Designing a nanobody against a DUF4145 domain-containing protein

The target is a DUF4145 domain-containing protein from Gammaproteobacteria: MYFSKTELAIIQIERAIDLFIDERDFVSTLTLAGAAEEMLGNILHANGMENILAELHPWFQEKYDSDASFGQFARKANEIRNELKHGHSFPDLEHKVEVSEPLAAQMLMRALVNYKNFDLEPTVKMWKFVSWLKEREEEIFSNW

The starting nanobody, numbered sequentially along its chain, is: EVQLVESGGGLVQAGGSLRLSCVASGITLKDAAMAWYRQPPGNERDWVATIARKGTDYADSVKGRFTVSRDNAKNTLYLQMNSLEPEDTATYYCWDIKRDIWGQGTLVTVSS

The two are predicted to dock like this:
Amino acid sequence: MYFSKTELAIIQIERAIDLFIDERDFVSTLTLAGAAEEMLGNILHANGMENILAELHPWFQEKYDSDASFGQFARKANEIRNELKHGHSFPDLEHKVEVSEPLAAQMLMRALVNYKNFDLEPTVKMWKFVSWLKEREEEIFSNW
Amino acid sequence: EVQLVESGGGLVQAGGSLRLSCVASGITLKDAAMAWYRQPPGNERDWVATIARKGTDYADSVKGRFTVSRDNAKNTLYLQMNSLEPEDTATYYCWDIKRDIWGQGTLVTVSS
Repeated sequence: MYFSKTELAIIQIERAIDLFIDERDFVSTLTLAGAAEEMLGNILHANGMENILAELHPWFQEKYDSDASFGQFARKANEIRNELKHGHSFPDLEHKVEVSEPLAAQMLMRALVNYKNFDLEPTVKMWKFVSWLKEREEEIFSNW
Repeated sequence: EVQLVESGGGLVQAGGSLRLSCVASGITLKDAAMAWYRQPPGNERDWVATIARKGTDYADSVKGRFTVSRDNAKNTLYLQMNSLEPEDTATYYCWDIKRDIWGQGTLVTVSS
């Protein structure tokens, strides 16, 4: 079967939302939302458009490290997602990786901002997650 | 100025029906992403339903019994509630998700 990248992003984001809300499976949520966020972000960048990491980089510099390059910021922002895909940084099966509800929700938000930046229409399931997030903004972003 | 005003709440016997209305002013509801939430007495708000330009979604607890719809000519969002149960007793709110605007709520009491 053949899928457009728009169709792939919708499939991954909607499945990630179901896993997040209905099953509280934050590991699978981070994997799927992280894939969609990265794919959409790379396409935005390739087309000269701003992605969520580019939007957040100046905020990170102002709040935490005025000298941080985009690459340094992106590596930090993607640390958990990369650990779920790759074993290179800590090649030890007993090494532990933190996964939590706020981290999964934040990655879903990042994917949705990239999706919105294409002016694509959000699905009803995407709006369901947005409403969930707005109700819990303080909790989800308390350590930002 | 944007406002959402709910109405249609009241006392109803179990098994009965009610239709809630949410009238918008200062904005159009056409194509808006809207939600119904409810707050049972002494509890937190629970999601009930979402309607967007293309599609609706419902909480499992109300699926098949509740229907969300809108009338663009009247700029009004509806929640049709059938086969009501005592557990449906709550204050019901409509919400414009993007604008983050809530109505004042309308109380529904379902007696056994």

All structures and outcomes here come from computed predictions of the interface, and none has been measured.

The first step, R53A in the nanobody's CDR2, leaves predicted binding about the same. The arginine packs against target E121 and forms a salt bridge with it, whereas alanine only grazes it. That ion pair seems to contribute little at this stage, so the starting design remains the baseline.

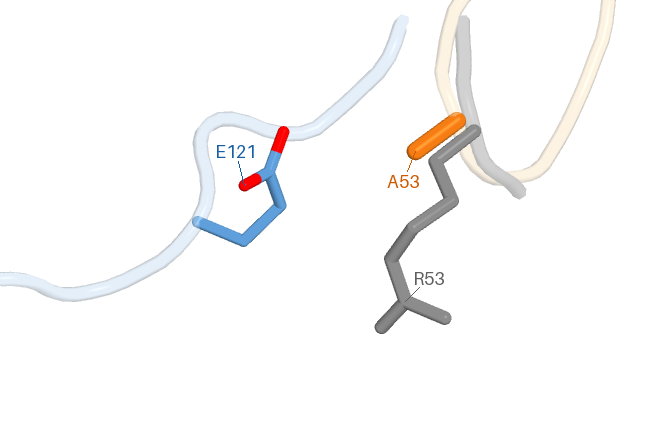
R53A beside target E121, with the old side chain in gray, the new one in orange and target residues in blue. The close-ups each come from a single predicted structure, whose polar contacts are dashed; the description keeps to bonds found in a majority of the models.

K98S, in CDR3, also makes no real difference to the prediction and is not kept. Lysine and serine both rest against target W127, so this contact apparently needs neither a long side chain nor a positive charge.

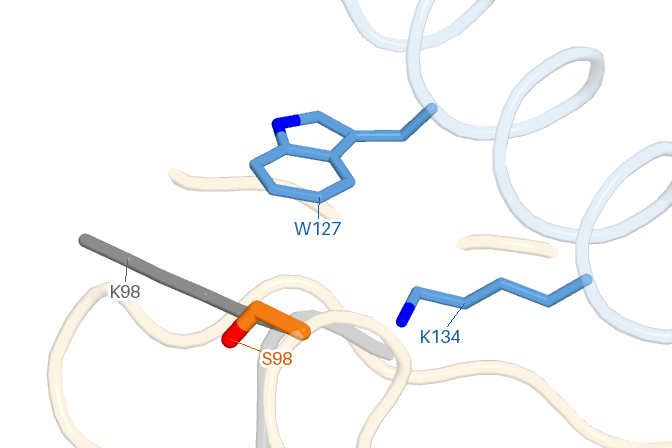
K98S with target W127 and K134.

With A52P in CDR2, the nanobody is predicted to bind far worse. The alanine packs against target V124, while the proline variant has no reliable pose to inspect. Its ring may crowd the target helix or force the loop into a different shape.

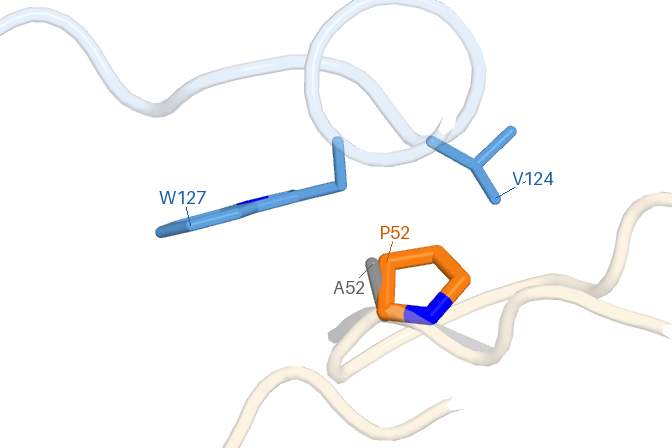
A52P near target V124 and W127, with the variant laid onto the baseline pose.

I97Y in CDR3 is likewise predicted to bind far worse. The isoleucine sits against target W127, V130 and S131, and with tyrosine the model cannot place the nanobody with confidence. A large, rigid ring is probably more than this space can hold.

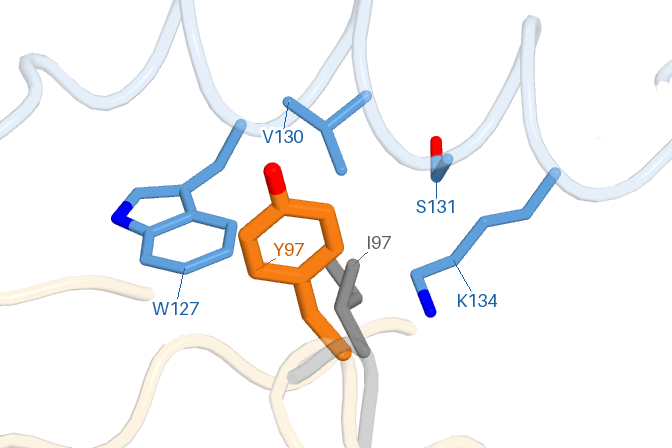
I97Y overlaid on the baseline pose, with target W127, V130, S131 and K134.

Next comes T50W in CDR2, and predicted binding is again far worse. The compact threonine lies against target V124, but the tryptophan version yields no dependable complex. The likely trouble is that an indole holds the two surfaces apart.

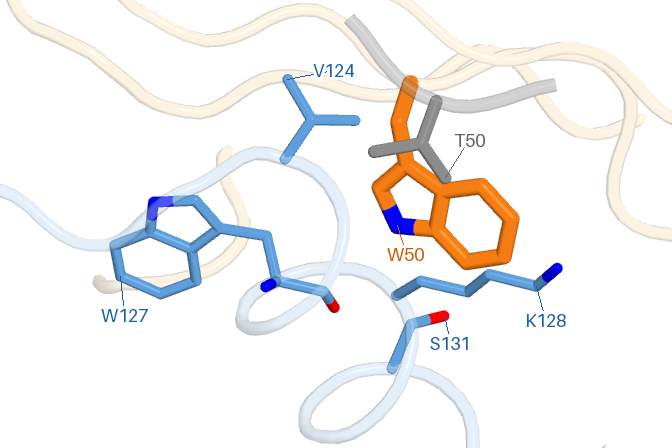
T50W with target V124, W127, K128 and S131.

The following step combines R53V, D57E and K98E, and the result is predicted to bind far better. In CDR2, V53 still packs on target E121 without the salt bridge, and E57 keeps the contact with target V124 but lacks the aspartate's bridge to K128. In CDR3, E98 stays on target W127, adding a salt bridge to K116 and a backbone hydrogen bond to K134. The nanobody's T50 also comes to touch W127.

Shedding two positive charges and gaining a negative one plausibly suits this lysine-rich patch, though the gain cannot be assigned to any one substitution. All three enter the new baseline.

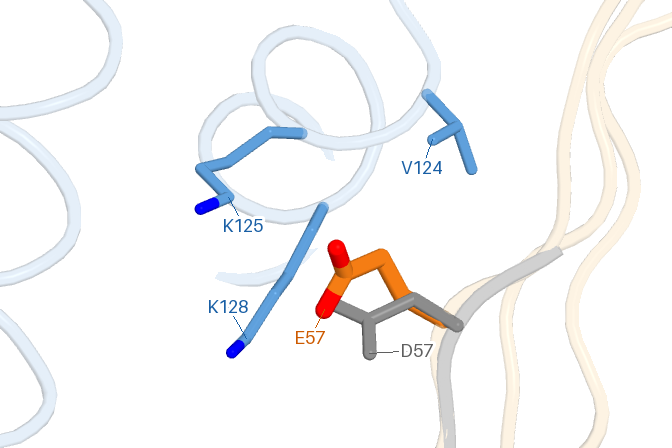
D57E with target V124, K125 and K128.

Restoring the arginine with V53R gives a design predicted to bind better, and it becomes the baseline. Both residues pack against target E121, but arginine also pairs with its charge. Since removing this bridge cost nothing evident in the first step, its value seems to depend on the rest of the interface. The valine was also not needed for the previous gain, which points to D57E, K98E or both.

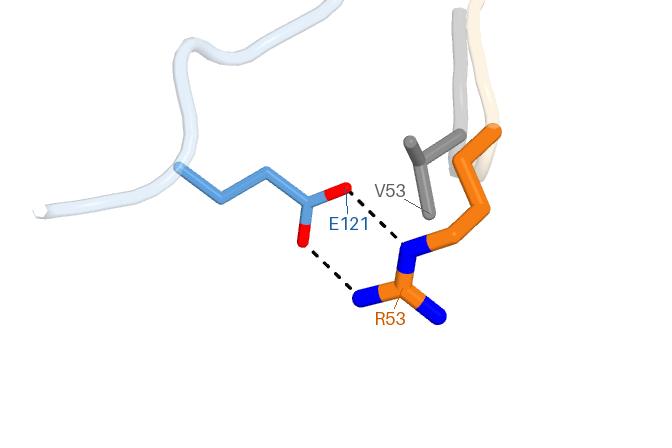
V53R beside target E121.

G55E in CDR2 is predicted to bind worse and is dropped. Glycine hardly reaches target V124 and glutamate packs against it, so the contacts do not explain the loss. The turn may need glycine's backbone freedom, or another acid may be unwelcome so near the nanobody's E57.

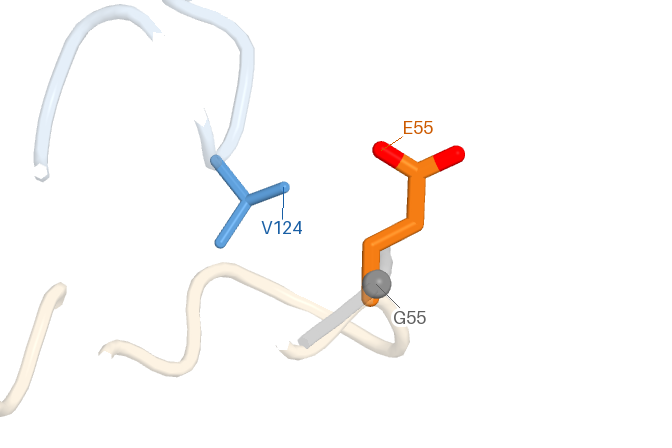
G55E beside target V124.

With I97A, the nanobody is predicted to bind better. In the baseline, the isoleucine touches target W127, V130 and S131 and makes a backbone hydrogen bond to K134, while alanine retains only the W127 contact. The framework contacts shift as well: the nanobody's Y37 moves its hydrogen bond to the backbone of target S131, W47 gains packing on S131, and R45 reaches target E135. Meanwhile the nanobody's T50 leaves V124 and its W95 leaves E135.

My reading is that a smaller side chain lets the helix settle more comfortably against the framework, which also fits the poor showing of tyrosine here. A97 joins the baseline.

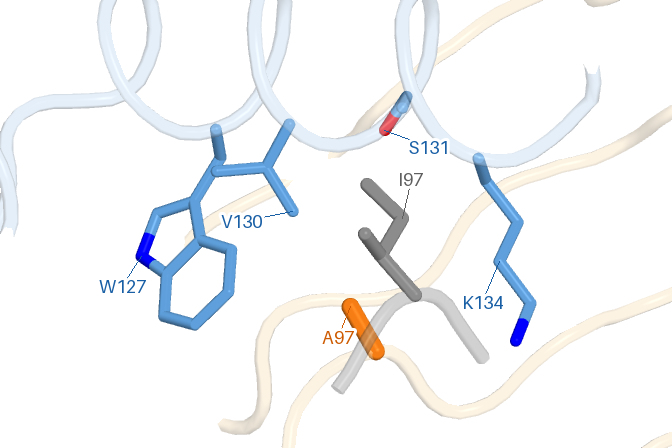
I97A with target W127, V130, S131 and K134.

Together, G55Y, E57V and E98M are predicted to bind far worse. By now the baseline's E57 lies along target V124, K125 and K128 and forms a salt bridge with K128, while its E98 rests on W127 and G55 just brushes V124. No trustworthy pose emerges for the variant. Losing two acids or filling the glycine position could each hurt, and this step cannot separate them.

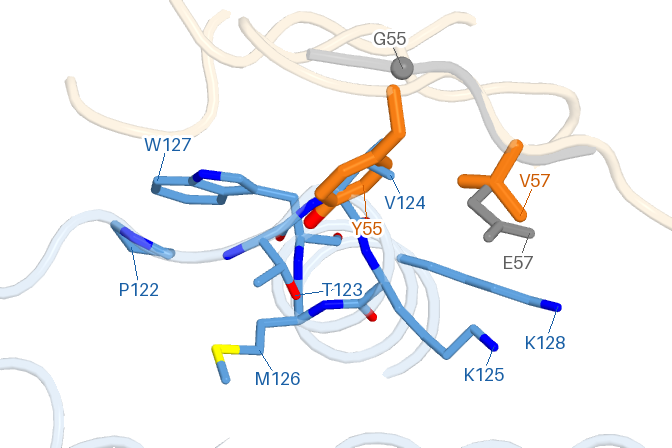
E57V and G55Y laid onto the baseline pose, beside target residues P122 through K128.

The combination of A35F, R53Q and D100S is also predicted to bind far worse, with no convincing placement on the target. It puts a ring in CDR1 where alanine only skims target S131. It also removes the charges behind two salt bridges, from the nanobody's R53 to target E121 and from its D100 to target K134. Crowding, lost ion pairs or both may be responsible.

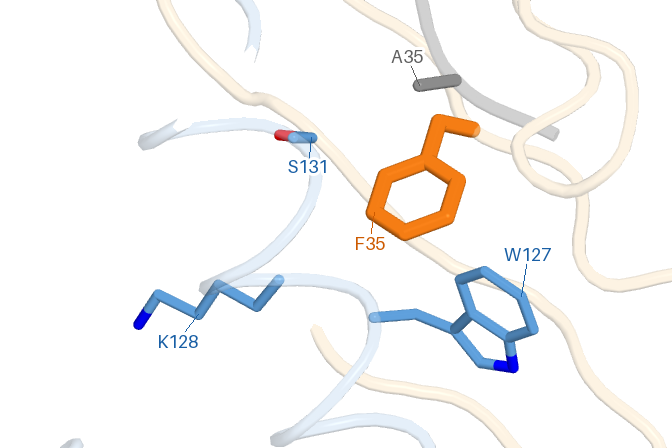
A35F with target W127, K128 and S131.

For A52Q, predicted binding is far worse. The baseline alanine now nestles against both target V124 and W127, and the glutamine variant's position is unresolved. Taken with the proline result, this suggests a snug site with little room beyond a methyl group.

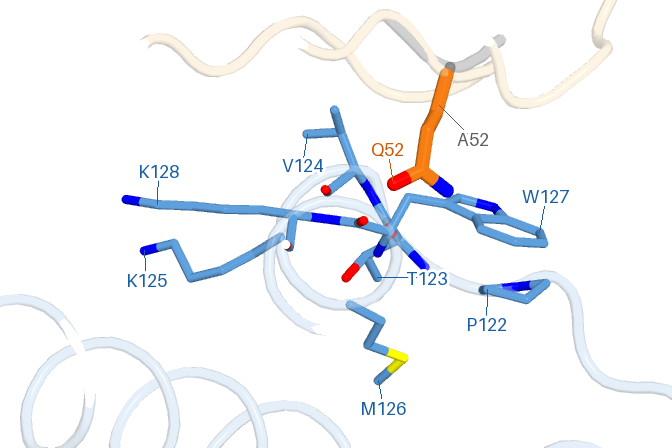
A52Q overlaid on the baseline pose, along target residues P122 through K128.

Reversing a charge with E57R gives a design predicted to bind far worse. Glutamate runs past target V124 and K125 and pairs with K128, whereas arginine would bring a positive charge up to both lysines. Repulsion is a natural explanation, though there is no credible pose to confirm it.

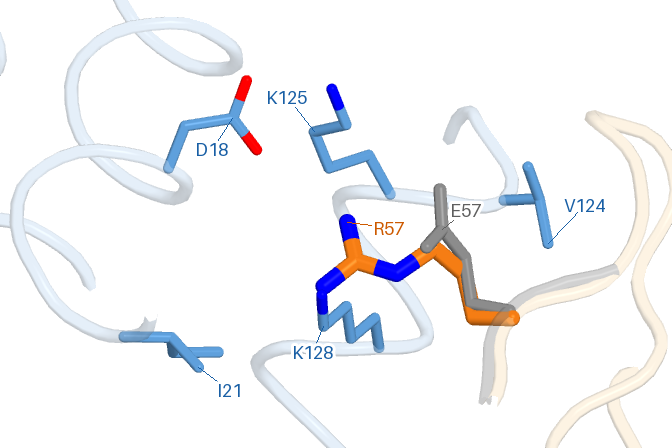
E57R laid onto the baseline pose, with target D18, I21, V124, K125 and K128.

A33H in CDR1 is predicted to bind worse. Histidine keeps alanine's packing on target W127 and adds a hydrogen bond to it. The nanobody's Y37 also gains contact with target K134, and its D46 pairs with target R136, but its A52 loses touch with W127. The larger ring may disturb the fit around the tryptophan by more than the new contacts repay, so alanine stays.

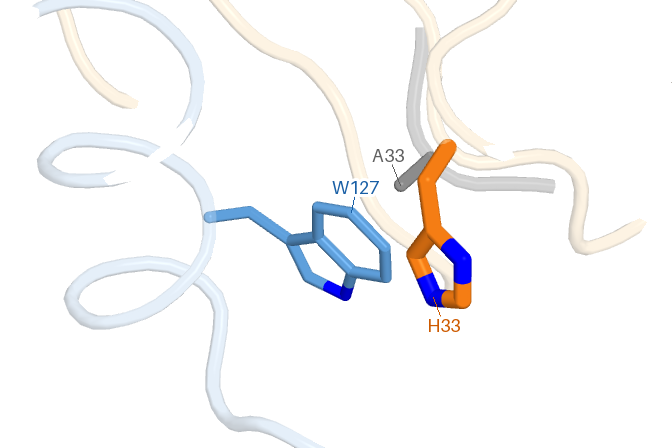
A33H beside target W127.

T50D, R53N and D100E together are predicted to bind far worse, and their pose is uncertain. In the baseline, T50 packs on target W127 and hydrogen-bonds to S131, while R53 and D100 pair with target E121 and K134. Aspartate may bury a charge at position 50, asparagine cannot form the ion pair, and glutamate changes the reach toward K134. Their separate effects are unknown.

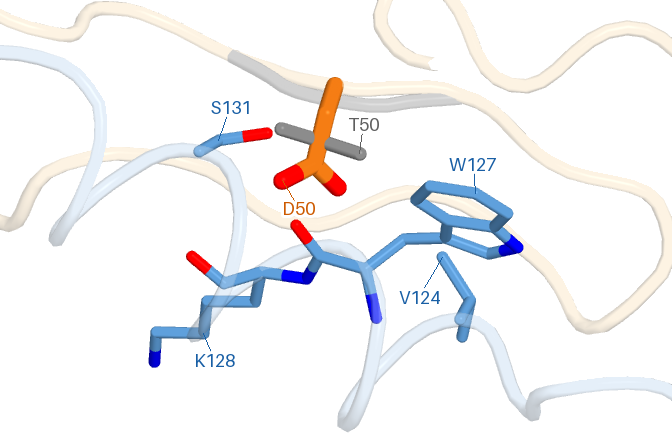
T50D overlaid on the baseline pose, with target V124, W127, K128 and S131.

The best design overall is the baseline established by I97A. It carries D57E, I97A and K98E, has a confidently modelled interface, and is predicted to bind far better than the start.

Its sequence is: EVQLVESGGGLVQAGGSLRLSCVASGITLKDAAMAWYRQPPGNERDWVATIARKGTEYADSVKGRFTVSRDNAKNTLYLQMNSLEPEDTATYYCWDAERDIWGQGTLVTVSS

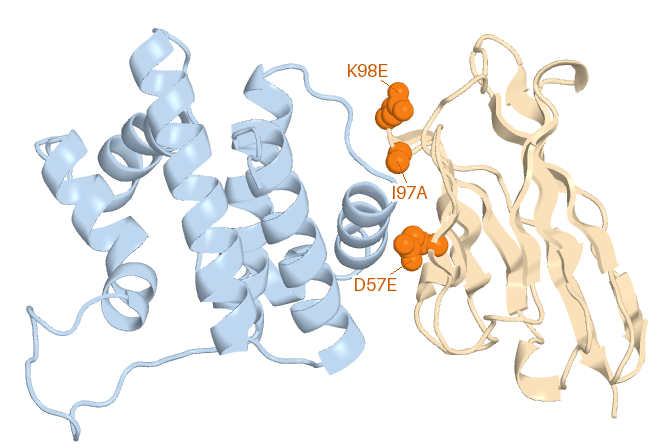
The final complex, with the target in pale blue, the nanobody in pale orange and side chains that differ from the start as orange spheres.

The predictions favor a binder that fits closely along the target helix running from V124 to K134. Around target V124 and W127, they favor small side chains: alanine at nanobody positions 33, 52 and 97, and threonine at 50. The nanobody's larger aromatics, Y37, W47, W95 and W102, cover the stretch from target K128 to E135, although none was varied.

Around this core, the favored charges complement the target's. Nanobody E57 pairs with K128, and R53 gives a context-dependent benefit at E121. D100 pairs with K134 and R45 with E135, but neither was tested alone. Glutamate at 98 belongs to the favored design, though its early bridge to target K116 does not persist.

The predictions argue against added bulk at 33, 50, 52 or 97, a positive charge at 57, and replacing the glycine at 55, at least with glutamate. On this surface, they reward a comfortable fit more than extra contacts.